# Sequence variants of a minibinder against a bacterial DNA-binding protein

The target was a bacterial DNA-binding protein.

Target sequence: MSDSDDTVGQDFDEAVNMTAKQLSDWLETDESQSVGQDDGGESVGHRSGRHIVEILQKKKGERTDSDQEHMRKVVGYVHRHLAQRPDGDVTETRWRYSLMNWGHDPLKD

Starting minibinder: MSEVIEEVAEIVMEKNPEIKENKDDIEMLRNVLENYAEKKISDEEFSKKMKAFVEDAEEIVKYYKSKLQ

Modelled complex:
């Protein structure tokens, strides 16, 4: 598959609407650390967010196969969970906080 | 009724194995199935939410509805 047909990269750029700085700052907050399933301290989403920051800080040609696989997972997660938006004000919801760990802030939509 | 929810969740995860890898996905899927069974979301909303989890959602939605009757 040629690099010029990078559908995963296009989908990732659409799904991740936070900058590396915005996401890095978010990951340091108590709210970010309070959501998701724990597996020994750090949630799956919080680990994902740290990986997303690394990907955003690379040139596209520097992305590894592991990065591409994670980008695919990010696109899938954001797509599945955007469809699950709760009724009402979402500003201080676990739904929004979890999405933000995956690089998407639904209030920026 | 939780037995039906688990059965359908397993069908979805078999068709989209990525969901098994993320406990947040599993929990959200169960919540959607529960919300529909509790009539908290409409048929239309339920179908849209399930299509986000699996490509063949219509067959699964039909099956789940039949089990809830």
């Amino acid at each position: 598959m040629s690099d010029s047909d990078d559908t995963v990269g296009q989908d990732f750029d659409e799904a991740v609407n936070m900058t590396a700085k915005q996401l890095s700052d978010w990951l340091e907050t108590d709210e970010s650390q309070s959501v998701g399933q724990d597996d020994g301290g750090e949630s799956v989403g919080h680990r994902s967010g740290r990986h997303i920051v690394e990907i955003l800080q690379k040139k596209k040609g520097e992305r590894t196969d592991s990065d591409q696989e994670h980008m695919r997972k990010v696109v899938g997660y954001v797509h599945r969970h955007l469809a699950q938006r709760p009724d009402g004000d979402v500003t201080e919801t676990r739904w929004r906080y979890s999405l933000m760990n995956w690089g998407h802030d639904p209030l920026k939509d | 009724m939780s037995e039906v929810i688990e059965e359908v969740a397993e069908i979805v995860m078999e068709k989209n194995p990525e969901i098994k890898e993320n406990k947040d996905d599993i929990e959200m899927l169960r919540n959607v199935l529960e919300n529909y069974a509790e009539k908290k979301i409409s048929d239309e909303e339920f179908s849209k939410k399930m299509k986000a989890f699996v490509e063949d959602a219509e067959e699964i939605v039909k099956y789940y509805k039949s089990k809830l009757q």

All structures and binding outcomes described here were computed predictions, and none was measured experimentally.

## Trial 1: p.Asp24Gly

The mutation p.Asp24Gly was strongly disfavored by the calculation, so the starting sequence remained the working design. In the binder's third helix, Asp24 had only grazed target Gly36, Gln37, Tyr77 and His81, and glycine kept just the marginal contact with His81. Binder Glu18 also lost its salt bridge to target Arg72, and binder Lys23 left target Gln37. Such light contacts at position 24 hardly accounted for the penalty; the flexibility of glycine may have loosened the start of the helix.

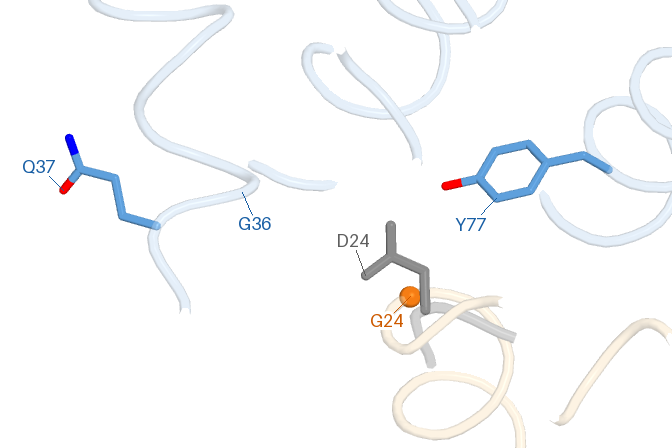
The p.Asp24Gly site, with the old side chain in gray, the new residue in orange and target Gly36, Gln37 and Tyr77 in blue. Each close-up shows one of several predicted models, with close polar atoms joined by dashes; a bond that most other predictions lack is treated as absent in the text.

## Trial 2: p.Asn22Met

With p.Asn22Met, the variant was expected to be a much weaker binder than the working design. Asn22, in the loop between the binder's second and third helices, had rested against target Tyr77. The variant could not be placed reliably on the target, leaving the contacts of methionine unknown. A short polar residue may have suited this turn better than a long hydrophobic one.

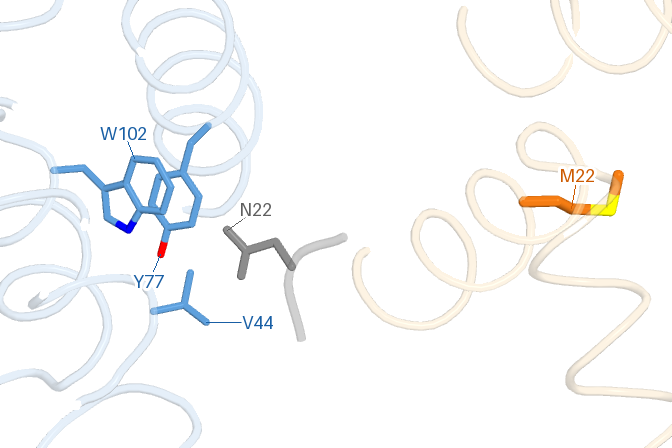
The p.Asn22Met variant laid onto the earlier design's pose, beside target Val44, Tyr77 and Trp102.

## Trial 3: p.Ala52Ser

The calculation disfavored p.Ala52Ser. Ala52, in the binder's fourth helix, had packed against target Arg80; serine did likewise and added a hydrogen bond to target Gln84. Binder Lys49 exchanged its backbone hydrogen bond to that glutamine for a side-chain one. Binder Asp24 gained a hydrogen bond to target Tyr77, while binder Lys23 lost contact with target Gln37. The new hydroxyl may have disturbed a better arrangement around Gln84.

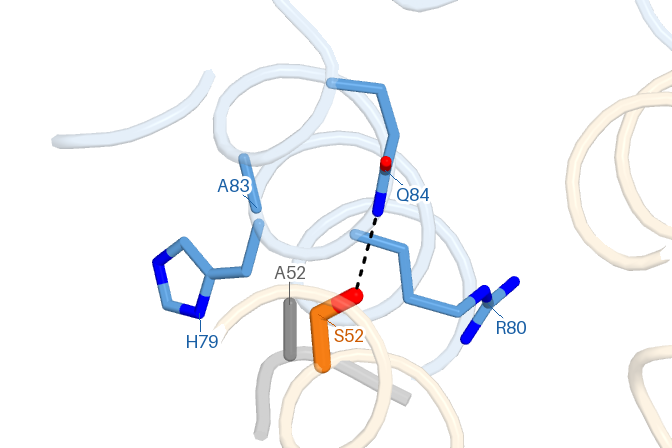
The p.Ala52Ser site with target His79, Arg80, Ala83 and Gln84.

## Trial 4: p.Met28Thr

Predicted binding was essentially unchanged by p.Met28Thr, and the working design kept methionine. From the binder's third helix, both side chains lay against target His81 and Gln84, suggesting that this packing did not need the full length of methionine. Elsewhere, binder Asp24 gained a hydrogen bond to target Tyr77, and binder Lys23 parted from target Gln37.

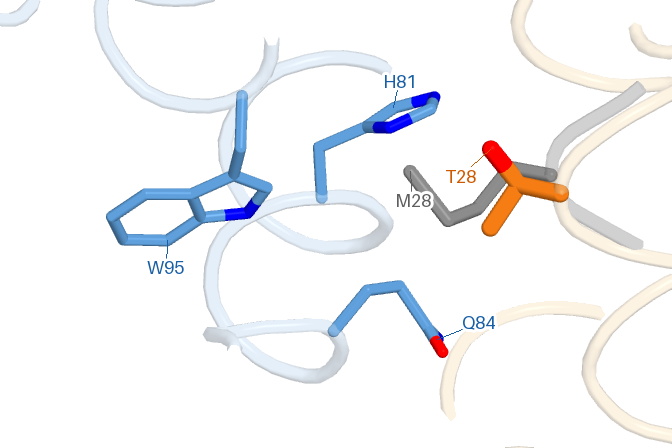
The p.Met28Thr site with target His81, Gln84 and Trp95.

## Trial 5: p.Ile19Val

The mutation p.Ile19Val was neither favored nor disfavored, and it was not carried forward. Ile19, in the binder's second helix, had only brushed target Arg80, whereas the smaller valine packed against it. Meanwhile, the salt bridge from binder Glu18 to target Arg72 disappeared. The gain and the loss may have offset each other.

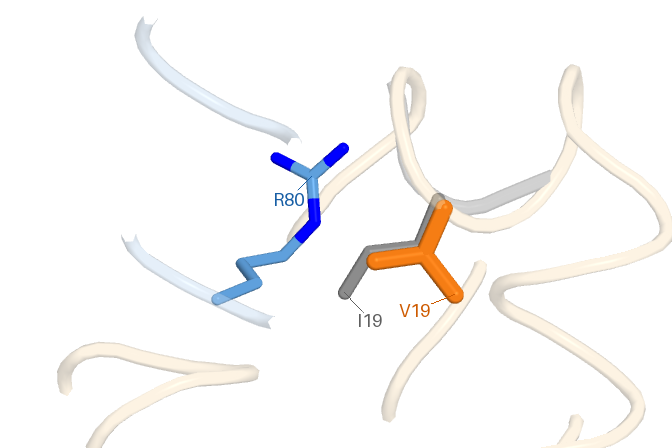
The p.Ile19Val site beside target Arg80.

## Trial 6: p.Asp25Arg

A far weaker binder was expected from p.Asp25Arg. Asp25, in the binder's third helix, had packed against target Arg80, formed a salt bridge with it and hydrogen-bonded to target His81. No dependable binding geometry emerged for the variant. The likely cause was charge reversal, which would put a long, positive side chain where the target arginine had found a compact, negative partner.

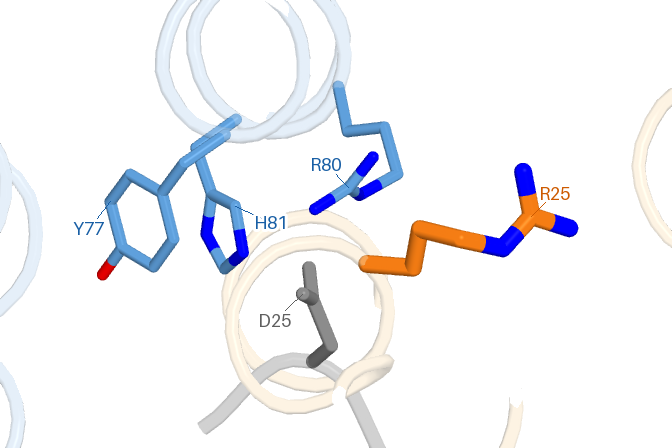
The p.Asp25Arg variant superimposed on the earlier design's pose, with target Tyr77, Arg80 and His81.

## Trial 7: p.Asn22Phe + p.Glu27Lys

The pair p.Asn22Phe + p.Glu27Lys was heavily disfavored by the calculation. The binder's loop residue Asn22 had lain against target Tyr77, while Glu27, in its third helix, had made no persistent target contact. The variant's placement was too uncertain for new contacts to be assigned. Either the bulky ring or the charge reversal could have contributed, and this trial did not separate them.

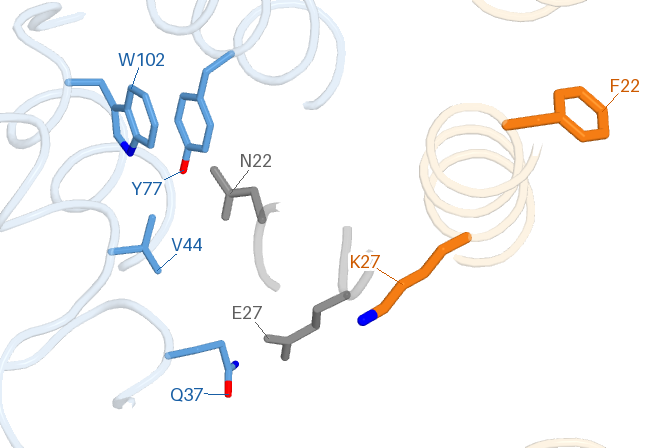
The p.Asn22Phe + p.Glu27Lys variant overlaid on the earlier design's pose, with target Gln37, Val44, Tyr77 and Trp102.

## Trial 8: p.Asp25Asn

The p.Asp25Asn variant was expected to be a weaker binder. Asparagine hydrogen-bonded to target Arg80, but lacked the aspartate's salt bridge and packing there, as well as its bond to target His81. Target Gln84 also lost its hydrogen bond to the backbone of binder Lys49 and its packing with binder Phe53. New contacts from binder Ile19, Asn22 and Asp24 to target Arg80, Val44 and Tyr77, respectively, did not compensate. Since the amide nearly preserved the shape of aspartate, the negative charge appeared to be what mattered.

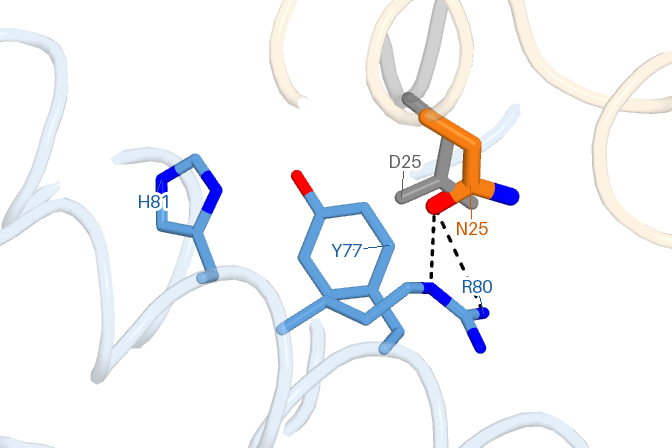
The p.Asp25Asn site with target Tyr77, Arg80 and His81.

## Trial 9: p.Lys49Glu

The charge reversal p.Lys49Glu was disfavored. Lys49, in the binder's fourth helix, had hydrogen-bonded to the backbone of target Ala83, packed against target Gln84 and bonded to that glutamine through its own backbone. Glutamate made only a hydrogen bond to Gln84, which also lost contact with binder Phe53. Elsewhere, binder Asn22 reached target Val44, and binder Asp24 and Asp25 engaged target Tyr77. A carboxylate cannot donate a hydrogen bond to a backbone carbonyl, which probably made it a poor substitute.

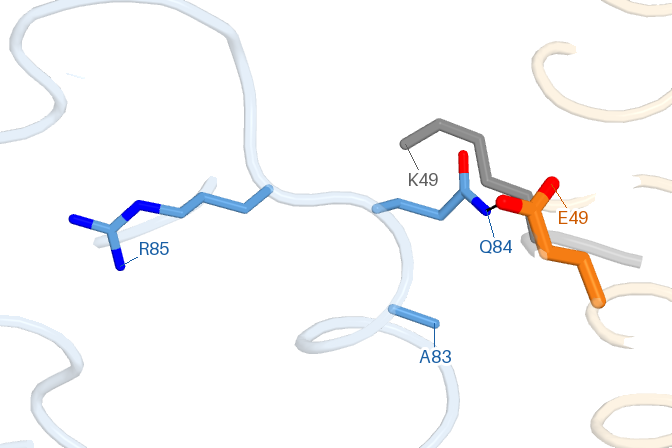
The p.Lys49Glu site with target Ala83, Gln84 and Arg85.

## Trial 10: p.Lys23Pro

The calculation favored p.Lys23Pro, and this variant became the working design. At the start of the binder's third helix, lysine had leaned on target Gln37; proline packed against target Val44 instead. Binder Asp24 gained a hydrogen bond to target Tyr77 and binder Glu27 a salt bridge to target Arg94, although binder Glu18 came near the like charge of target Glu69. Proline is often well accommodated at the beginning of a helix, and here it may have steadied the backbone while offering a nonpolar surface to the valine.

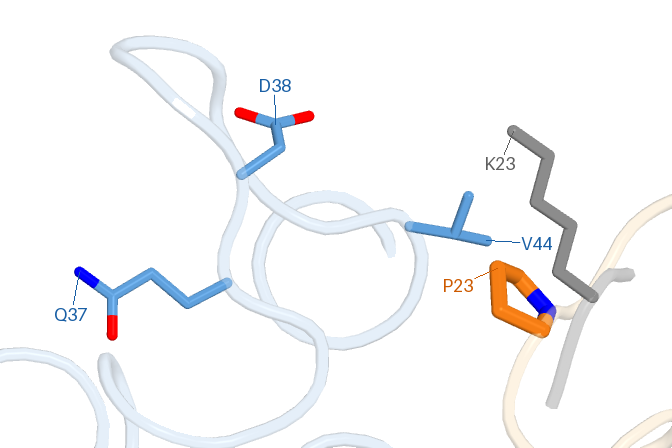
The p.Lys23Pro site with target Gln37, Asp38 and Val44.

## Trial 11: p.Phe53Leu

Relative to the new working design, p.Phe53Leu was expected to give a weaker binder. From the binder's fourth helix, Phe53 had spanned target Arg80 and Gln84, but leucine reached only Arg80. Binder Glu18 moved clear of target Glu69 and also lost its salt bridge to target Arg72. The broad aromatic ring seemed better able to cover successive turns of the target helix.

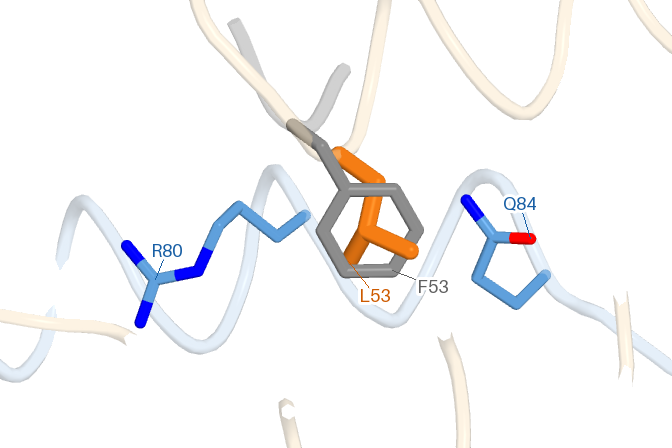
The p.Phe53Leu site with target Arg80 and Gln84.

## Trial 12: p.Asp24Gly

Made this time next to binder Pro23, p.Asp24Gly was disfavored by the calculation. In this background, binder Asp24 had hydrogen-bonded to target Tyr77 and Ser98 and packed against the tyrosine. Glycine made only glancing contact with target Tyr77 and His81, and added packing between binder Asp25 and target Arg80 did not make up the difference. Glycine thus fared poorly in both backgrounds, plausibly through both lost contacts and a more flexible helix.

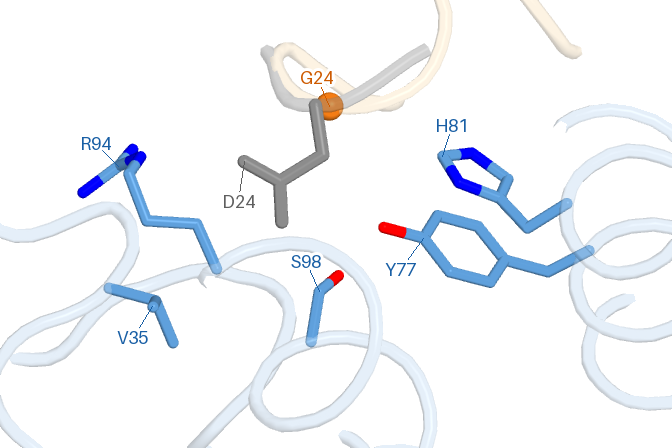
The p.Asp24Gly site with target Val35, Tyr77, His81, Arg94 and Ser98.

## Trial 13: p.Lys49Arg

The p.Lys49Arg variant was expected to be a stronger binder, and the mutation joined p.Lys23Pro in the working design. Like lysine, arginine packed against target Gln84 and bonded to it through the binder backbone. Its side chain, however, hydrogen-bonded to the backbone of target Gln84 and Arg85 in place of Ala83. The broad guanidinium group probably matched these carbonyls better, enough to outweigh the loss of the salt bridge between binder Glu27 and target Arg94.

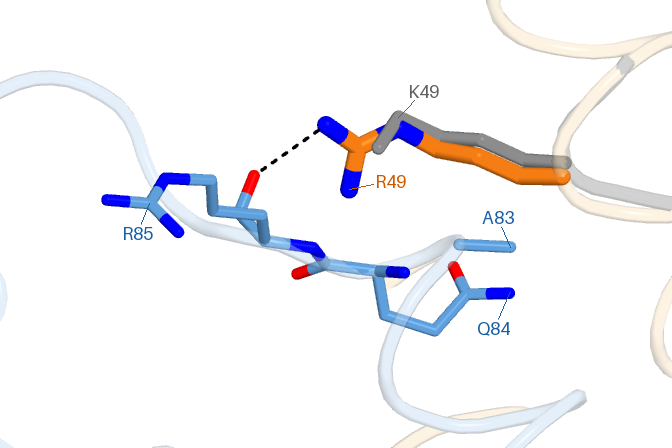
The p.Lys49Arg site with target Ala83, Gln84 and Arg85.

## Trial 14: p.Asn22Phe

Introduced alone, p.Asn22Phe was disfavored. Where the binder's asparagine had packed only against target Tyr77, phenylalanine contacted target Val44, Lys73, Tyr77 and Trp102, and binder Glu27 regained its salt bridge to target Arg94. These richer contacts did not explain the outcome. Taken with the methionine variant, it suggested that the loop depended on a conformation more accessible to asparagine than to large hydrophobic residues.

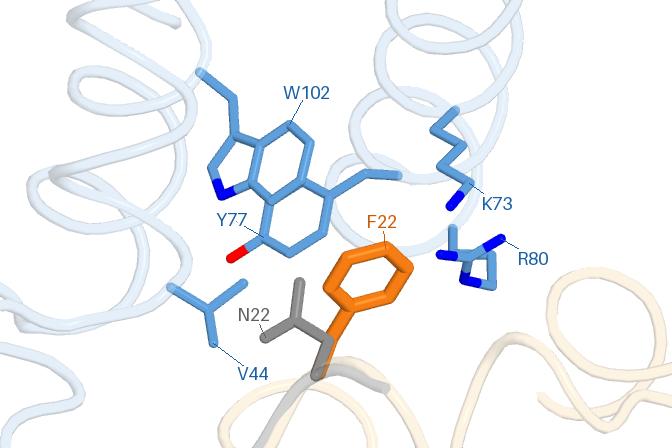
The p.Asn22Phe site with target Val44, Lys73, Tyr77, Arg80 and Trp102.

## Trial 15: p.Met1Ser + p.Glu18Asp

Together, p.Met1Ser + p.Glu18Asp were favored by the calculation, and both entered the working design. Neither methionine nor serine at the binder's amino terminus made lasting contact with the target. In the binder's second helix, Asp18 preserved the glutamate's salt bridge to target Arg72, and neighboring Ile19 gained packing against target Arg80. The shorter acid may have let this helix sit closer, although neither mutation was tested alone.

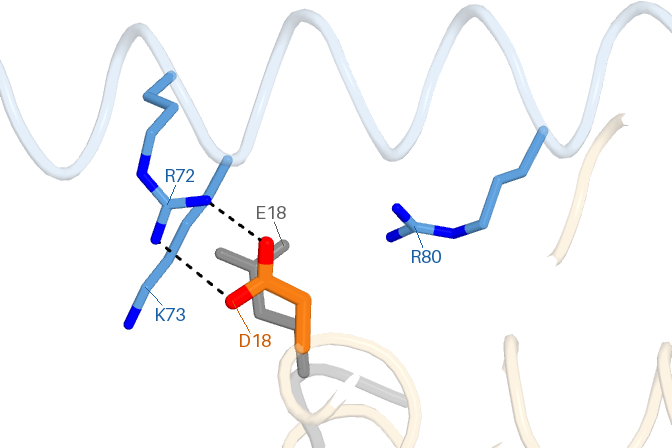
The p.Glu18Asp site with target Arg72, Lys73 and Arg80.

## Trial 16: p.Asp18Asn + p.Val32Ala

Combining p.Asp18Asn + p.Val32Ala was expected to weaken binding. Binder Asn18 lacked the aspartate's salt bridge to target Arg72 and merely skimmed target Lys73 and Arg80. At position 32, in the binder's third helix, valine and alanine alike scarcely reached target Gln84, whose backbone lost its hydrogen bond from binder Arg49. The missing charge was a plausible cause, but an effect of the smaller residue at position 32 could not be excluded.

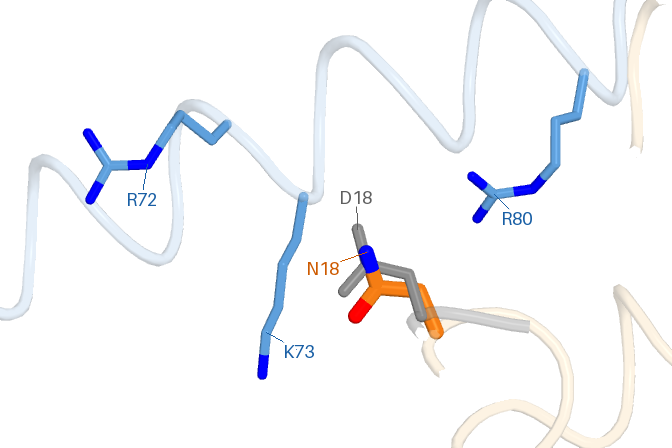
The p.Asp18Asn site with target Arg72, Lys73 and Arg80.

## Trial 17: p.Met28Ser + p.Phe53Thr

The calculation disfavored p.Met28Ser + p.Phe53Thr. At binder position 28, packing against target His81 and Gln84 gave way to a hydrogen bond with Gln84. Binder Thr53 kept the phenylalanine's contact with target Arg80 but not with Gln84. Farther away, binder Asn22 and Asp24 lost their packing against target Tyr77, as did binder Pro23 against target Val44. Shrinking both hydrophobic side chains apparently loosened the wider interface, though the share due to each remained unknown.

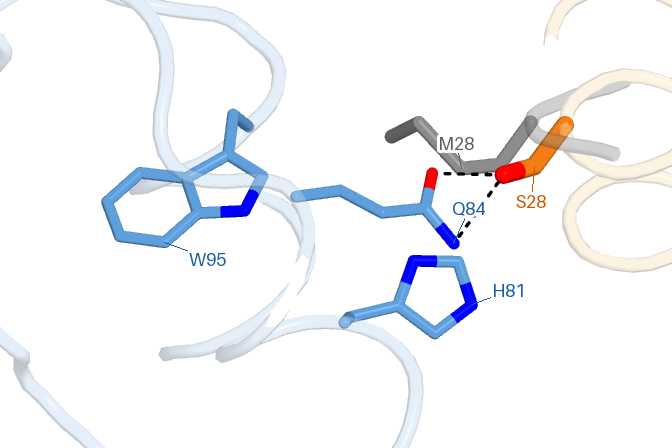
The p.Met28Ser site with target His81, Gln84 and Trp95.

## Trial 18: p.Asp24Glu + p.Met28Arg

A weaker binder was expected with p.Asp24Glu + p.Met28Arg. Binder Glu24 retained the hydrogen bond to target Tyr77 but packed against target Gly36 instead of the tyrosine. Binder Arg28 kept the methionine's contacts with target His81 and Gln84 and extended to target Trp95. The contacts offered no clear explanation; the longer acid may have fitted less well, or partial burial of the arginine's charge may have been costly.

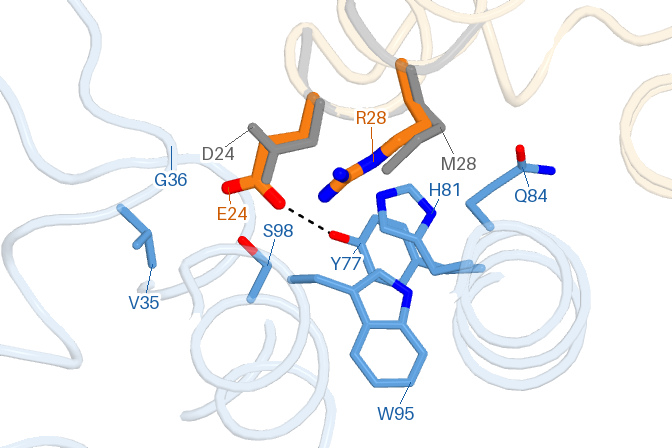
The p.Asp24Glu + p.Met28Arg sites with target Gly36, Tyr77, His81, Gln84 and Trp95.

## Trial 19: p.Ala52Val

The mutation p.Ala52Val was disfavored by the calculation. Valine maintained the alanine's packing against target Arg80 and added target Ala83, but binder Arg49 lost its hydrogen bonds to the backbone of target Gln84 and Arg85. As with serine, a larger residue at binder position 52 altered the bonding of position 49, a helical turn away, suggesting that there was little room for more than a methyl group.

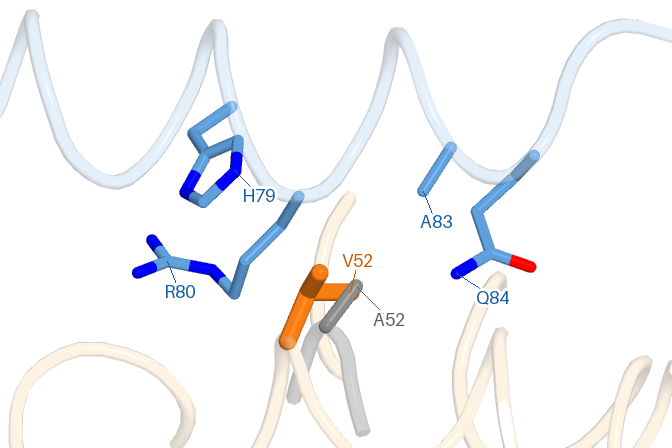
The p.Ala52Val site with target His79, Arg80, Ala83 and Gln84.

## The final design: p.Met1Ser + p.Glu18Asp + p.Lys23Pro + p.Lys49Arg

The best design of the series carried p.Met1Ser + p.Glu18Asp + p.Lys23Pro + p.Lys49Arg. It was expected to be a much stronger binder than the starting design, and its interface was predicted with confidence.

Final minibinder: SSEVIEEVAEIVMEKNPDIKENPDDIEMLRNVLENYAEKKISDEEFSKRMKAFVEDAEEIVKYYKSKLQ

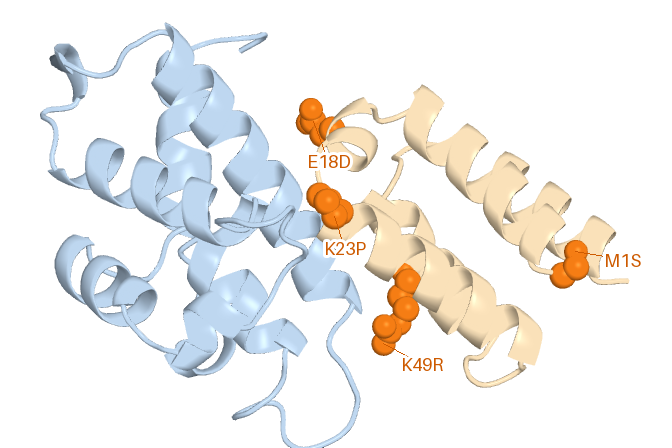
The final complex, with the target in pale blue, the binder in pale orange and the side chains that differ from the start as orange spheres.

## What the target required of a binder

The predictions favored acidic residues along the basic face of the target helix running through Arg72 to Gln84. Binder Asp25, paired with target Arg80 and His81, was the clearest case, since neutralizing it was disfavored and reversing its charge strongly so. Binder Asp18 paired with target Arg72, though it was varied only in double mutants. Binder Glu21 paired with target Lys73 and was never varied.

Around target Val44 and Tyr77, the preferred binder residues were compact: asparagine at 22, proline at 23 and aspartate at 24. Near target Arg80 and Gln84, the calculation favored a small alanine at binder position 52, an aromatic ring at 53, and arginine at 49 to donate hydrogen bonds to the target backbone. Methionine and threonine served about equally at binder position 28, as did isoleucine and valine at 19.

By these predictions, the binder residues to avoid were large hydrophobics at 22, glycine at 24, a neutral or positive residue at 25, an acid at 49, serine or valine at 52, and a smaller side chain at 53. Additional contacts were no guarantee of stronger predicted binding, particularly when they displaced existing salt bridges or backbone hydrogen bonds.